The starting design was a nanobody of 116 residues, modelled against the plasmid stabilization protein ParE from Pseudomonadota. Every structure and every statement about binding here came from prediction, and nothing was measured.

Target sequence: MVKPWRLTPLAEGNLADIAVWTVDGFGQAQAIHYRDALIARINALAAGVLPHPRPCSVLMQPRSSISRLTYFREGGHYIIMRETDELLEIIGFLHESSNLPDLLEALS

Starting nanobody: EVQLVESGGGLVQPGRSLTLSCAASGFTISSNPMGWYRQAPGKQRELVAAIQGDIPYYADSVKGRFTISRDNAKNSIYLQMNSLRPEDTALYYCAAGLYRTRKLYWGQGTQVTVSS

Folding the sequences together gives this model.
């Protein structure tokens, strides 16, 4: 039904940081709600549900990039992933206000 | 300088509607979590609604009646309050959690009074 997926250690850390900060600002219920939305999006992507992720090269302009990573924006974060026929790997969750070209280049 | 300015409060009859606005300056509201809190006299401030990106959250007491929204072009959030009840009477505050500073910022509040 759904392609297996996993978080890298970096993605696990990103998700933990998001949770801590959201609890600090808006409480546990909002933090859980937001985390659940991110996980639901990953499940939908693993199931091939539209809309599909886009190439990270779109985010790296004007820089030239041959990145094989894809992204999907959910809430205030970009979910960065690498997909094969067998696995959807979640590479990170990057805040959309961050310096995305630099961060994506380092991940590529 | 970060500022949040609420508007749209007033005196309304039960069952009526009201829209609150919060204009932000000193930062871009996109992707920062923002929300509406309220405080009635003698009570603790409570979260009413929040939005993070395009993901809304609502307290149980307002679900189905209130809608939070964001307009990035106007750097503003809104709270549409329908089917207002006397227990919704409170000072309503806009709040923002800024990613870069890791701090919560507050407006001065706008009063909503629901009464016959």
């Amino acid at each position: 039904m759904v392609k297996p997926w996993r978080l890298t250690p970096l993605a696990e850390g990103n998700l933990a940081d998001i949770a801590v900060w959201t609890v600090d600002g808006f409480g546990q219920a909002q933090a859980i709600h937001y985390r659940d939305a991110l996980i639901a999006r990953i499940n939908a992507l693993a199931a091939g549900v539209l809309p599909h992720p886009r190439p990270c090269s779109v985010l790296m302009q004007p820089r030239s990039s041959i990145s094989r990573l894809t992204y999907f924006r959910e809430g205030g974060h970009y979910i960065i992933m690498r997909e094969t026929d067998e696995l959807l790997e979640i590479i990170g969750f990057l805040h959309e206000s961050s310096n995305l070209p630099d961060l994506l280049e380092a991940l590529s | 300088e970060v500022q949040l300015v609420e508007s749209g409060g007033g005196l309304v009859q039960p069952g009526r509607s009201l829209t609150l606005s919060c204009a932000a300056s000193g930062f871009t509201i996109s992707s920062n979590p923002m929300g509406w809190y309220r405080q009635a006299p003698g009570k603790q401030r409570e979260l009413v609604a929040a939005i993070q990106g395009d993901i809304p959250y609502y307290a149980d007491s307002v679900k189905g009646r209130f809608t939070i929204s964001r307009d990035n072009a106007k750097n503003s959030i809104y709270l549409q309050m329908n089917s207002l009840r006397p227990e919704d009477t409170a000072l309503y505050y806009c709040a923002a959690g800024l990613y870069r500073t890791r701090k919560l910022y507050w407006g001065q509040g706008t009063q909503v009074t629901v009464s016959s």

Residues are numbered sequentially along each chain, not by an antibody scheme. The nanobody surrounded target Phe26 with its Pro33, Tyr37, Ala50 and Leu104, while its Pro33 and Arg102 rested against target Trp21. Its CDR2 loop lay along the target helix carrying Gln30, His33 and Tyr34, and its Ser31 and Tyr99 reached target His95. Each new design was made by editing the best nanobody so far, called the reference, and was compared with it.

The first design combined Pro33→Met in CDR1 with Gln52→Asp in CDR2. The proline had touched target Trp21 and Phe26, and the glutamine had hydrogen-bonded to target Gln30 and leaned on Tyr34. The pair ranked about level with the reference and was not kept. Met33 reached further, adding target Thr22 and Gln30. Asp52 lacked the hydrogen bond, however, and a salt bridge from nanobody Asp54 to target Arg73 disappeared, so gains and losses may have cancelled.

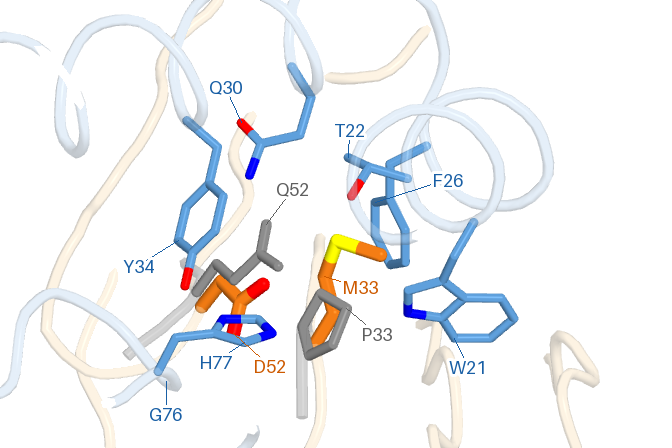
Pro33→Met and Gln52→Asp, with old side chains in gray, new ones in orange, and target residues including Trp21, Phe26, Gln30 and Tyr34 in blue. The close-ups each come from a single predicted structure, whose polar contacts are dashed; the discussion ignores those that don't recur across predictions.

Ile55→Asn changed a CDR2 residue that sat against target Tyr34, Ala37 and Gly75. Predicted affinity fell. The variant could not be placed reliably on the target, but a polar amide was probably a poor substitute for hydrocarbon beside an aromatic ring and a methyl group.

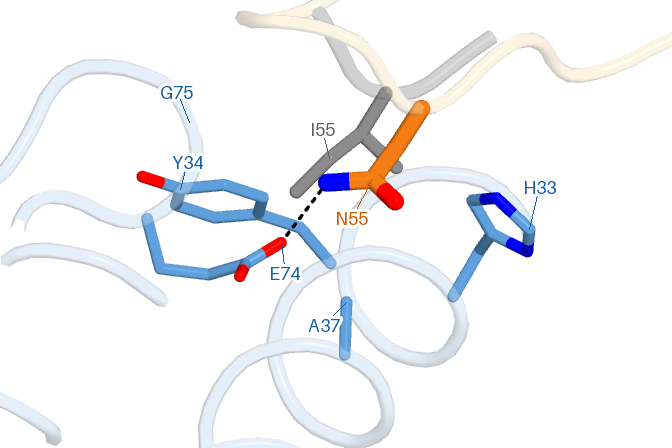
Ile55→Asn beside target Tyr34, Ala37 and Gly75.

The neighbouring edit, Pro56→Thr, altered a residue with a backbone hydrogen bond to target His33. It was predicted to be tolerated, with no gain, and the reference stayed. Thr56 kept the bond, as a backbone interaction often allows. Hydrogen bonds from nanobody Ser31 to target His95 and from nanobody Gln52 to target Gln30 were lost at no apparent cost.

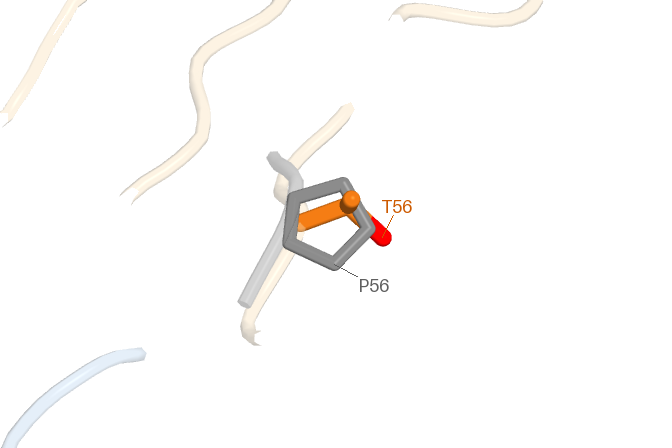
Pro56→Thr, with no target residue near enough to be drawn.

Gln52→Ser was paired with Ala95→Tyr at the base of CDR3. The glutamine had engaged target Gln30 and Tyr34, whereas the alanine only grazed target Phe26. This design ranked far worse and gave no dependable pose. Tyrosine may have been too large for the space beside the phenylalanine, or serine too short to replace glutamine, but the two effects could not be separated.

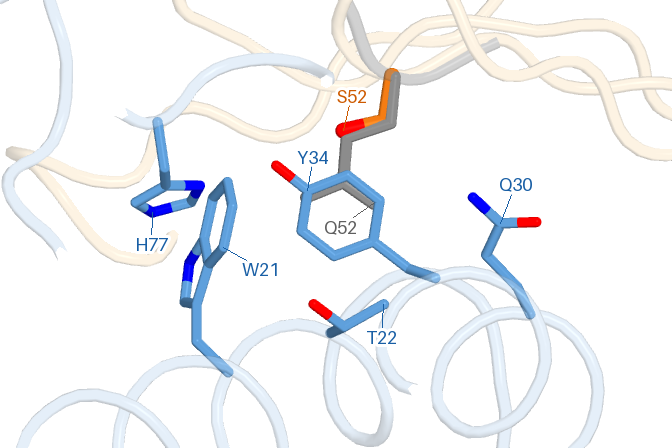
Gln52→Ser near target Gln30, Tyr34 and His77, with the variant laid onto the reference pose.

In CDR3, Arg102→Phe replaced a side chain that lay against target Trp21. The edit was predicted to be damaging, and the binding geometry became uncertain. Two aromatic rings might seem natural partners, but a flexible, positively charged chain can also pair well with tryptophan, and it may have suited this spot better.

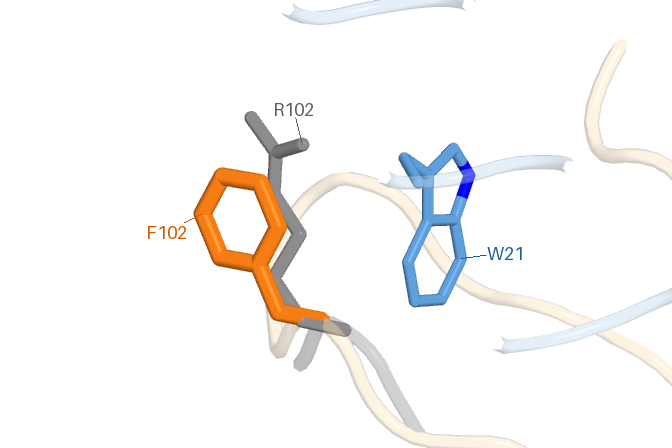
Arg102→Phe next to target Trp21.

Ala50→Ile and Gly97→Tyr enlarged two small residues. The alanine had contacted target Phe26, and the glycine had lightly brushed target Trp21 and Phe26. Predicted affinity fell sharply. No trustworthy pose emerged, though crowding around the target's phenylalanine by one or both new side chains was a plausible cause.

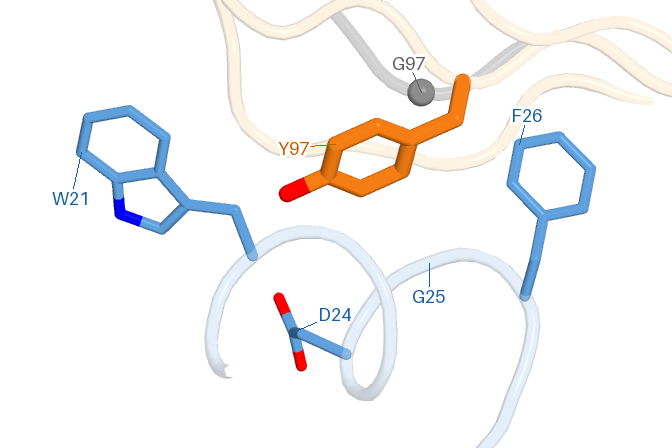
Gly97→Tyr with target Trp21, Asp24, Gly25 and Phe26.

Another design introduced two tyrosines, Pro56→Tyr at the backbone link to target His33 and Arg102→Tyr at the contact with target Trp21. It ranked worse, and its contacts could not be assigned with confidence. The result agreed with the earlier phenylalanine at nanobody position 102, although Tyr56 could also have contributed.

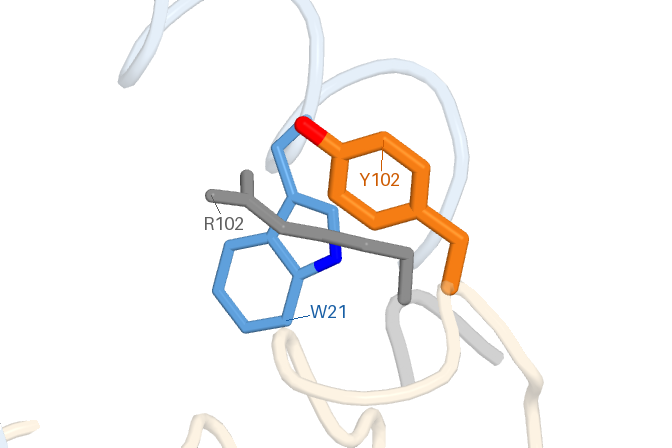
Arg102→Tyr beside target Trp21, with the variant superimposed on the reference pose.

Asp54→Lys reversed the charge that paired with target Arg73, and Tyr57→Phe removed the hydroxyl from a ring lying on target Ala29, Gln30 and His33. Together they were predicted to be damaging. The model settled on no clear pose. Repulsion between the lysine and the target's arginine was a reasonable suspect, but the missing hydroxyl could not be ruled out.

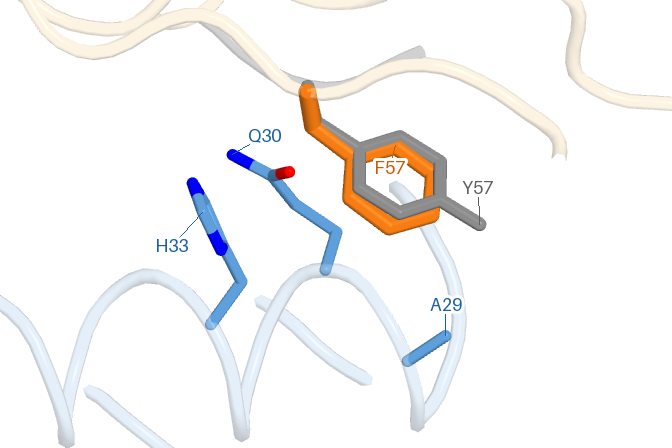
Tyr57→Phe against target Ala29, Gln30 and His33.

Arg100→Tyr changed a CDR3 residue that had no consistent contact with the target. Predicted affinity stayed about the same, and the edit was not carried forward. The tyrosine rested on target Ser97 and hydrogen-bonded to its backbone. At the rim of an interface, such a bond may do little more than replace one to water.

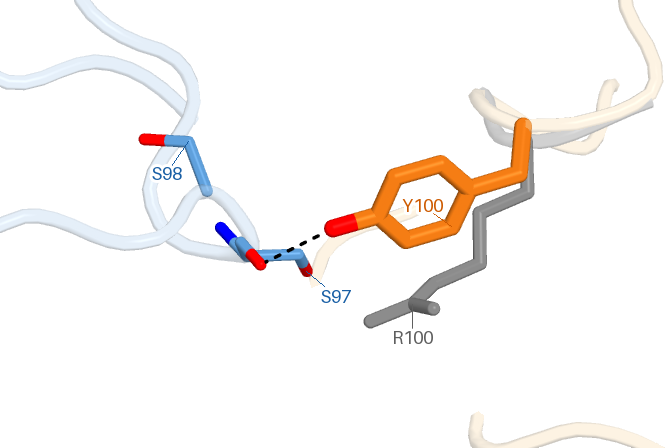
Arg100→Tyr near target Ser97 and Ser98.

Ile55→Leu reshaped the side chain facing target Tyr34, Ala37 and Gly75. The design ranked alongside the reference, which remained the starting nanobody. Leucine held on to target Tyr34 and Ala37 while losing Gly75. Set beside the asparagine result, this suggested that hydrophobic character mattered more here than exact branching.

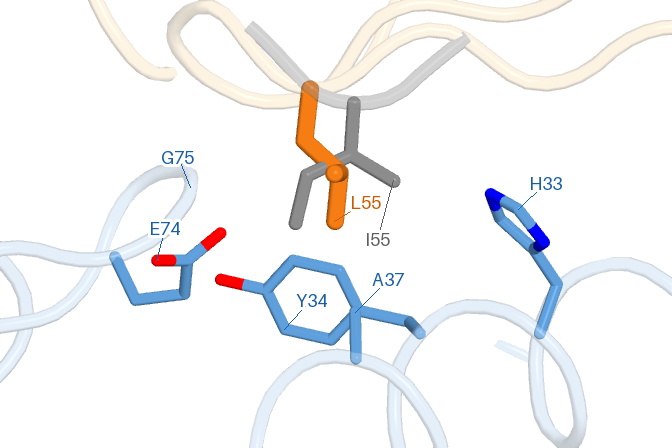
Ile55→Leu among target His33, Tyr34, Ala37, Glu74 and Gly75.

Pro33→Met was next combined with Leu104→His in CDR3. Both old residues had touched target Phe26, and the proline had also met target Trp21. Predicted affinity rose greatly, and this design became the reference. Met33 covered target Trp21, Thr22 and Phe26, while His104 lay against target Asp24 and Gly25. Nanobody Ala95 closed onto target Phe26, and nanobody Asp54 traded its salt bridge for a hydrogen bond to the backbone of target Gly75.

Methionine probably filled the space more completely, and histidine may have suited the polar end of the target helix better than leucine. Neither edit was tested alone, and methionine had brought no net gain alongside Asp52, so the credit belonged to the pair.

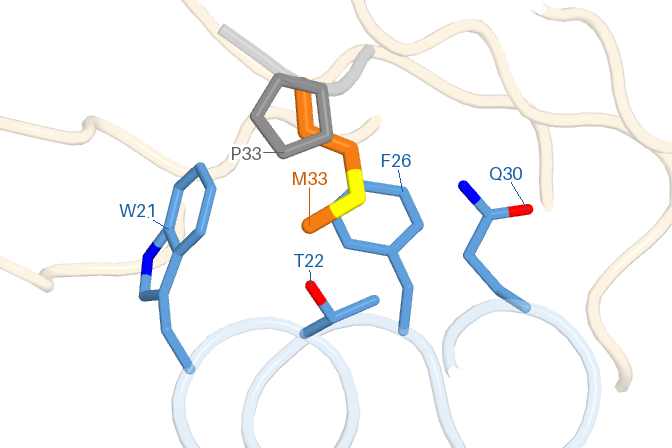
Pro33→Met with target Trp21, Thr22, Phe26 and Gln30.

On this new background, Arg102→Lys again altered the residue beside target Trp21. The exchange was predicted to be tolerated but offered no advantage, so arginine stayed. Lysine preserved the tryptophan contact. Given the two aromatic variants, the position appeared to prefer a long, flexible cation.

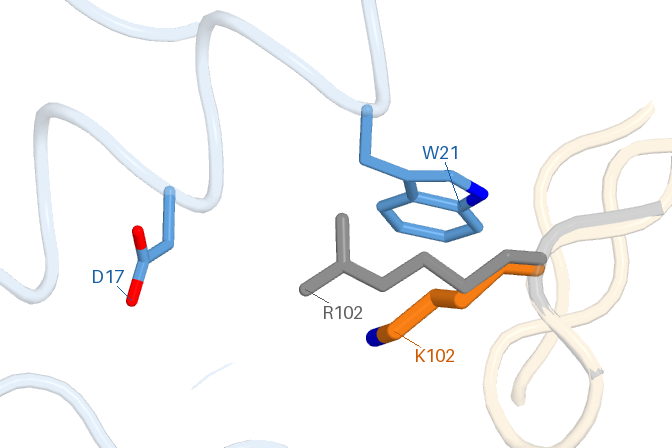
Arg102→Lys near target Asp17 and Trp21.

Ser31→Thr came with Ala96→Trp. The serine had made a backbone hydrogen bond to target His95, and the alanine had only skimmed target Phe26. The design ranked far worse. Neither new residue held a stable contact with the target. Nanobody Arg102 left target Trp21 for a salt bridge with target Asp24, and nanobody Leu98 gained a backbone hydrogen bond to target Trp21. The bulky new tryptophan may have rearranged CDR3, although the loss at position 31 could also have mattered.

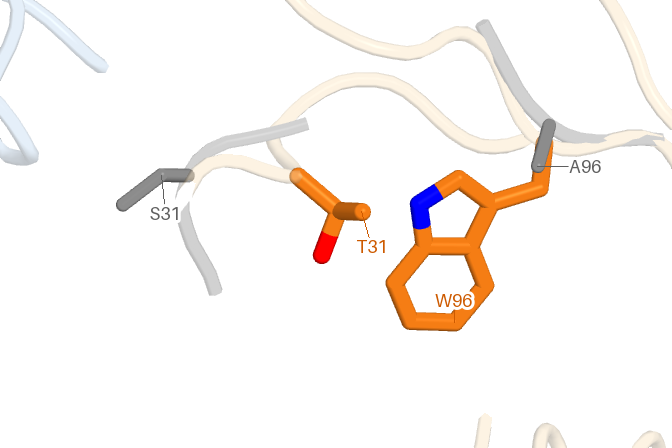
Ser31→Thr and Ala96→Trp, with the reference nanobody laid onto the new pose and no target residue close enough to appear.

Ser31→Tyr and Gly35→Pro both fell in CDR1, one at the hydrogen bond to target His95 and the other at a marginal contact with target Phe26. They were predicted to be severely damaging, and no convincing pose remained. Proline could have distorted the strand supporting the loop, or tyrosine could have overfilled the serine's site.

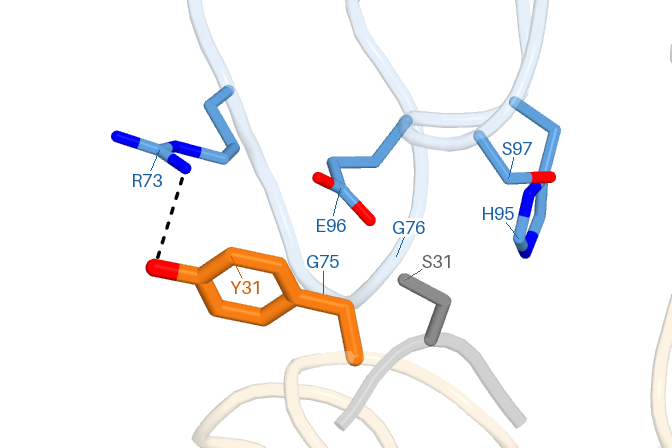
Ser31→Tyr amid target Arg73, Gly75, His95, Glu96 and Ser97.

Met33→Phe changed the side chain spanning target Trp21, Thr22 and Phe26, while Arg100→Asp changed one that scarcely reached target Ser97. A steep fall in predicted affinity followed. Phe33 touched target Trp21, Phe26 and Gln30, and Asp100 found no lasting partner. Nanobody Tyr57, Ala95 and Tyr99 lost contact with target Ala29, Phe26 and Trp21, respectively. Such scattered losses suggested that the rigid ring propped the surfaces apart, though its effect was not isolated.

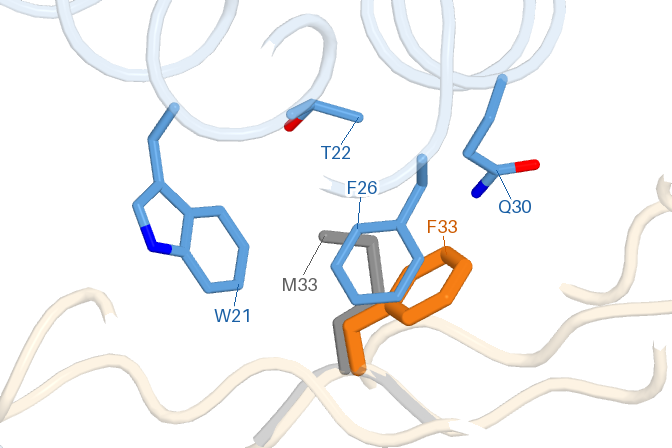
Met33→Phe facing target Trp21, Thr22, Phe26 and Gln30.

Ile55→Leu returned together with Tyr57→Asn. In the reference, the isoleucine met target Tyr34, Ala37, Glu74 and Gly75, and the tyrosine covered target Ala29, Gln30 and His33. The ranking hardly moved, and neither edit was kept. Leu55 retained target Tyr34 and Gly75, while Asn57 touched target His33 and hydrogen-bonded to Gln30. Nanobody Ala50 also reached that glutamine, but nanobody Pro56 lost its backbone bond. The new interactions may have offset those given up.

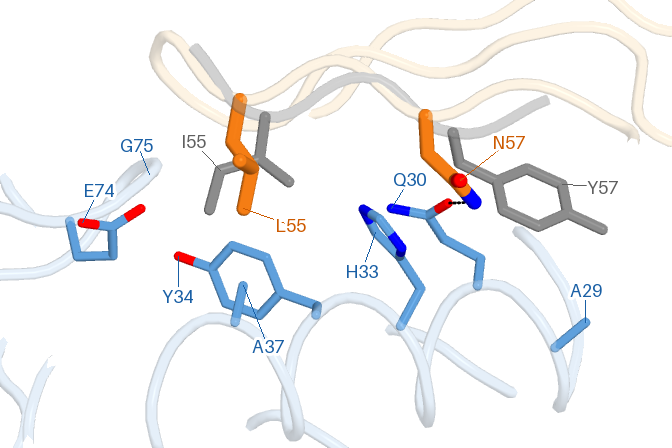
Ile55→Leu and Tyr57→Asn along target Gln30, His33, Tyr34 and Gly75.

Pro56→Thr was then joined with Arg100→Asp, at the backbone bond to target His33 and the faint contact with target Ser97. The combination was predicted to be advantageous and became the reference. Both local contacts stayed as they were, but the centre shifted. Nanobody Met33 gained target Tyr34 and lost Trp21, nanobody Ala50 moved from target Phe26 to Gln30, and nanobody Leu47 also met Gln30, which lost its hydrogen bond to nanobody Gln52.

These contacts did not clearly explain the gain, and threonine alone had been neutral in the starting design. The result did make Phe33 the likelier culprit in the earlier design containing Asp100.

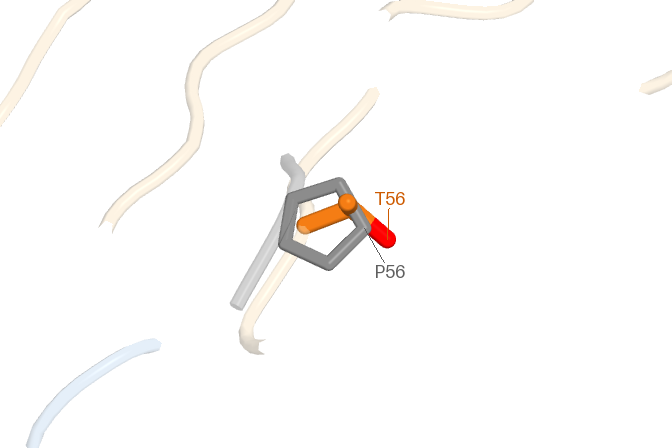
Pro56→Thr, with no target residue within drawing distance.

Leu98→Val shortened a CDR3 side chain that only brushed target Trp21. The design ranked better, and the edit was kept. Valine touched the tryptophan just as lightly, so the contacts offered no explanation. Its β-branched side chain may have helped to steady the loop.

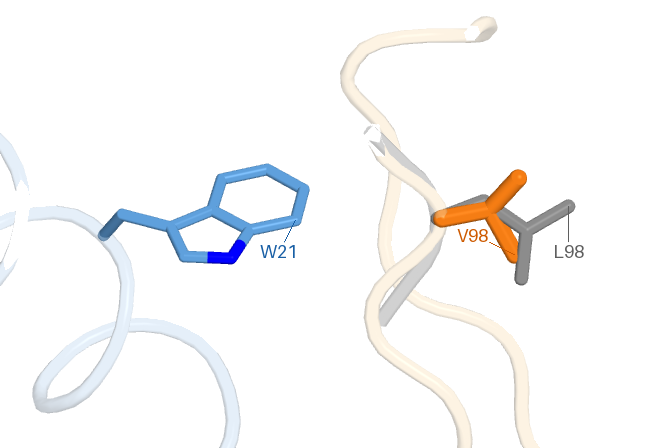
Leu98→Val beside target Trp21.

This last design was the best overall. It carried Pro33→Met, Pro56→Thr, Leu98→Val, Arg100→Asp and Leu104→His, ranked far better than the starting nanobody, and had a confidently predicted interface.

Final nanobody: EVQLVESGGGLVQPGRSLTLSCAASGFTISSNMMGWYRQAPGKQRELVAAIQGDITYYADSVKGRFTISRDNAKNSIYLQMNSLRPEDTALYYCAAGVYDTRKHYWGQGTQVTVSS

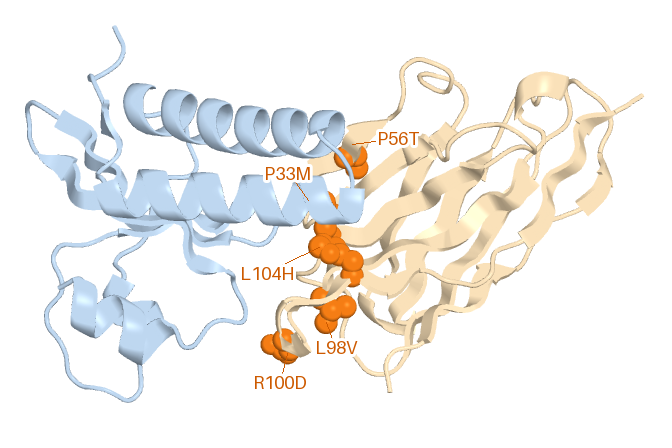
The final complex, with the target in pale blue, the nanobody in pale orange and the side chains that differ from the start as orange spheres.

The predictions favored a binder that enclosed target Phe26 without crowding it. In the final model, flexible Met33 spanned target Thr22, Phe26, Gln30 and Tyr34, while nanobody Leu47 and Ala95 flanked the phenylalanine. Polar rings served the adjacent target backbone: nanobody His104 hydrogen-bonded to that of Trp21, and nanobody Tyr37 to that of Gly25. Along the target helix bearing His33 and Tyr34, the favored CDR2 had an aliphatic residue at 55, a backbone hydrogen bond from Thr56 and tyrosine at 57, where asparagine was also tolerated. Elsewhere on the nanobody, the predictions favored Ser31 and Tyr99 against target His95, arginine or lysine at 102, valine at 98, and aspartate at 100 in company with Thr56.

They disfavored polar asparagine at nanobody position 55 and an aromatic ring at 102. The steepest predicted losses all came from paired edits that put a larger or more rigid residue near target Phe26, at nanobody positions 33, 35, 50, 95, 96 or 97. The favored arrangement there was methionine at 33 and small residues at the rest.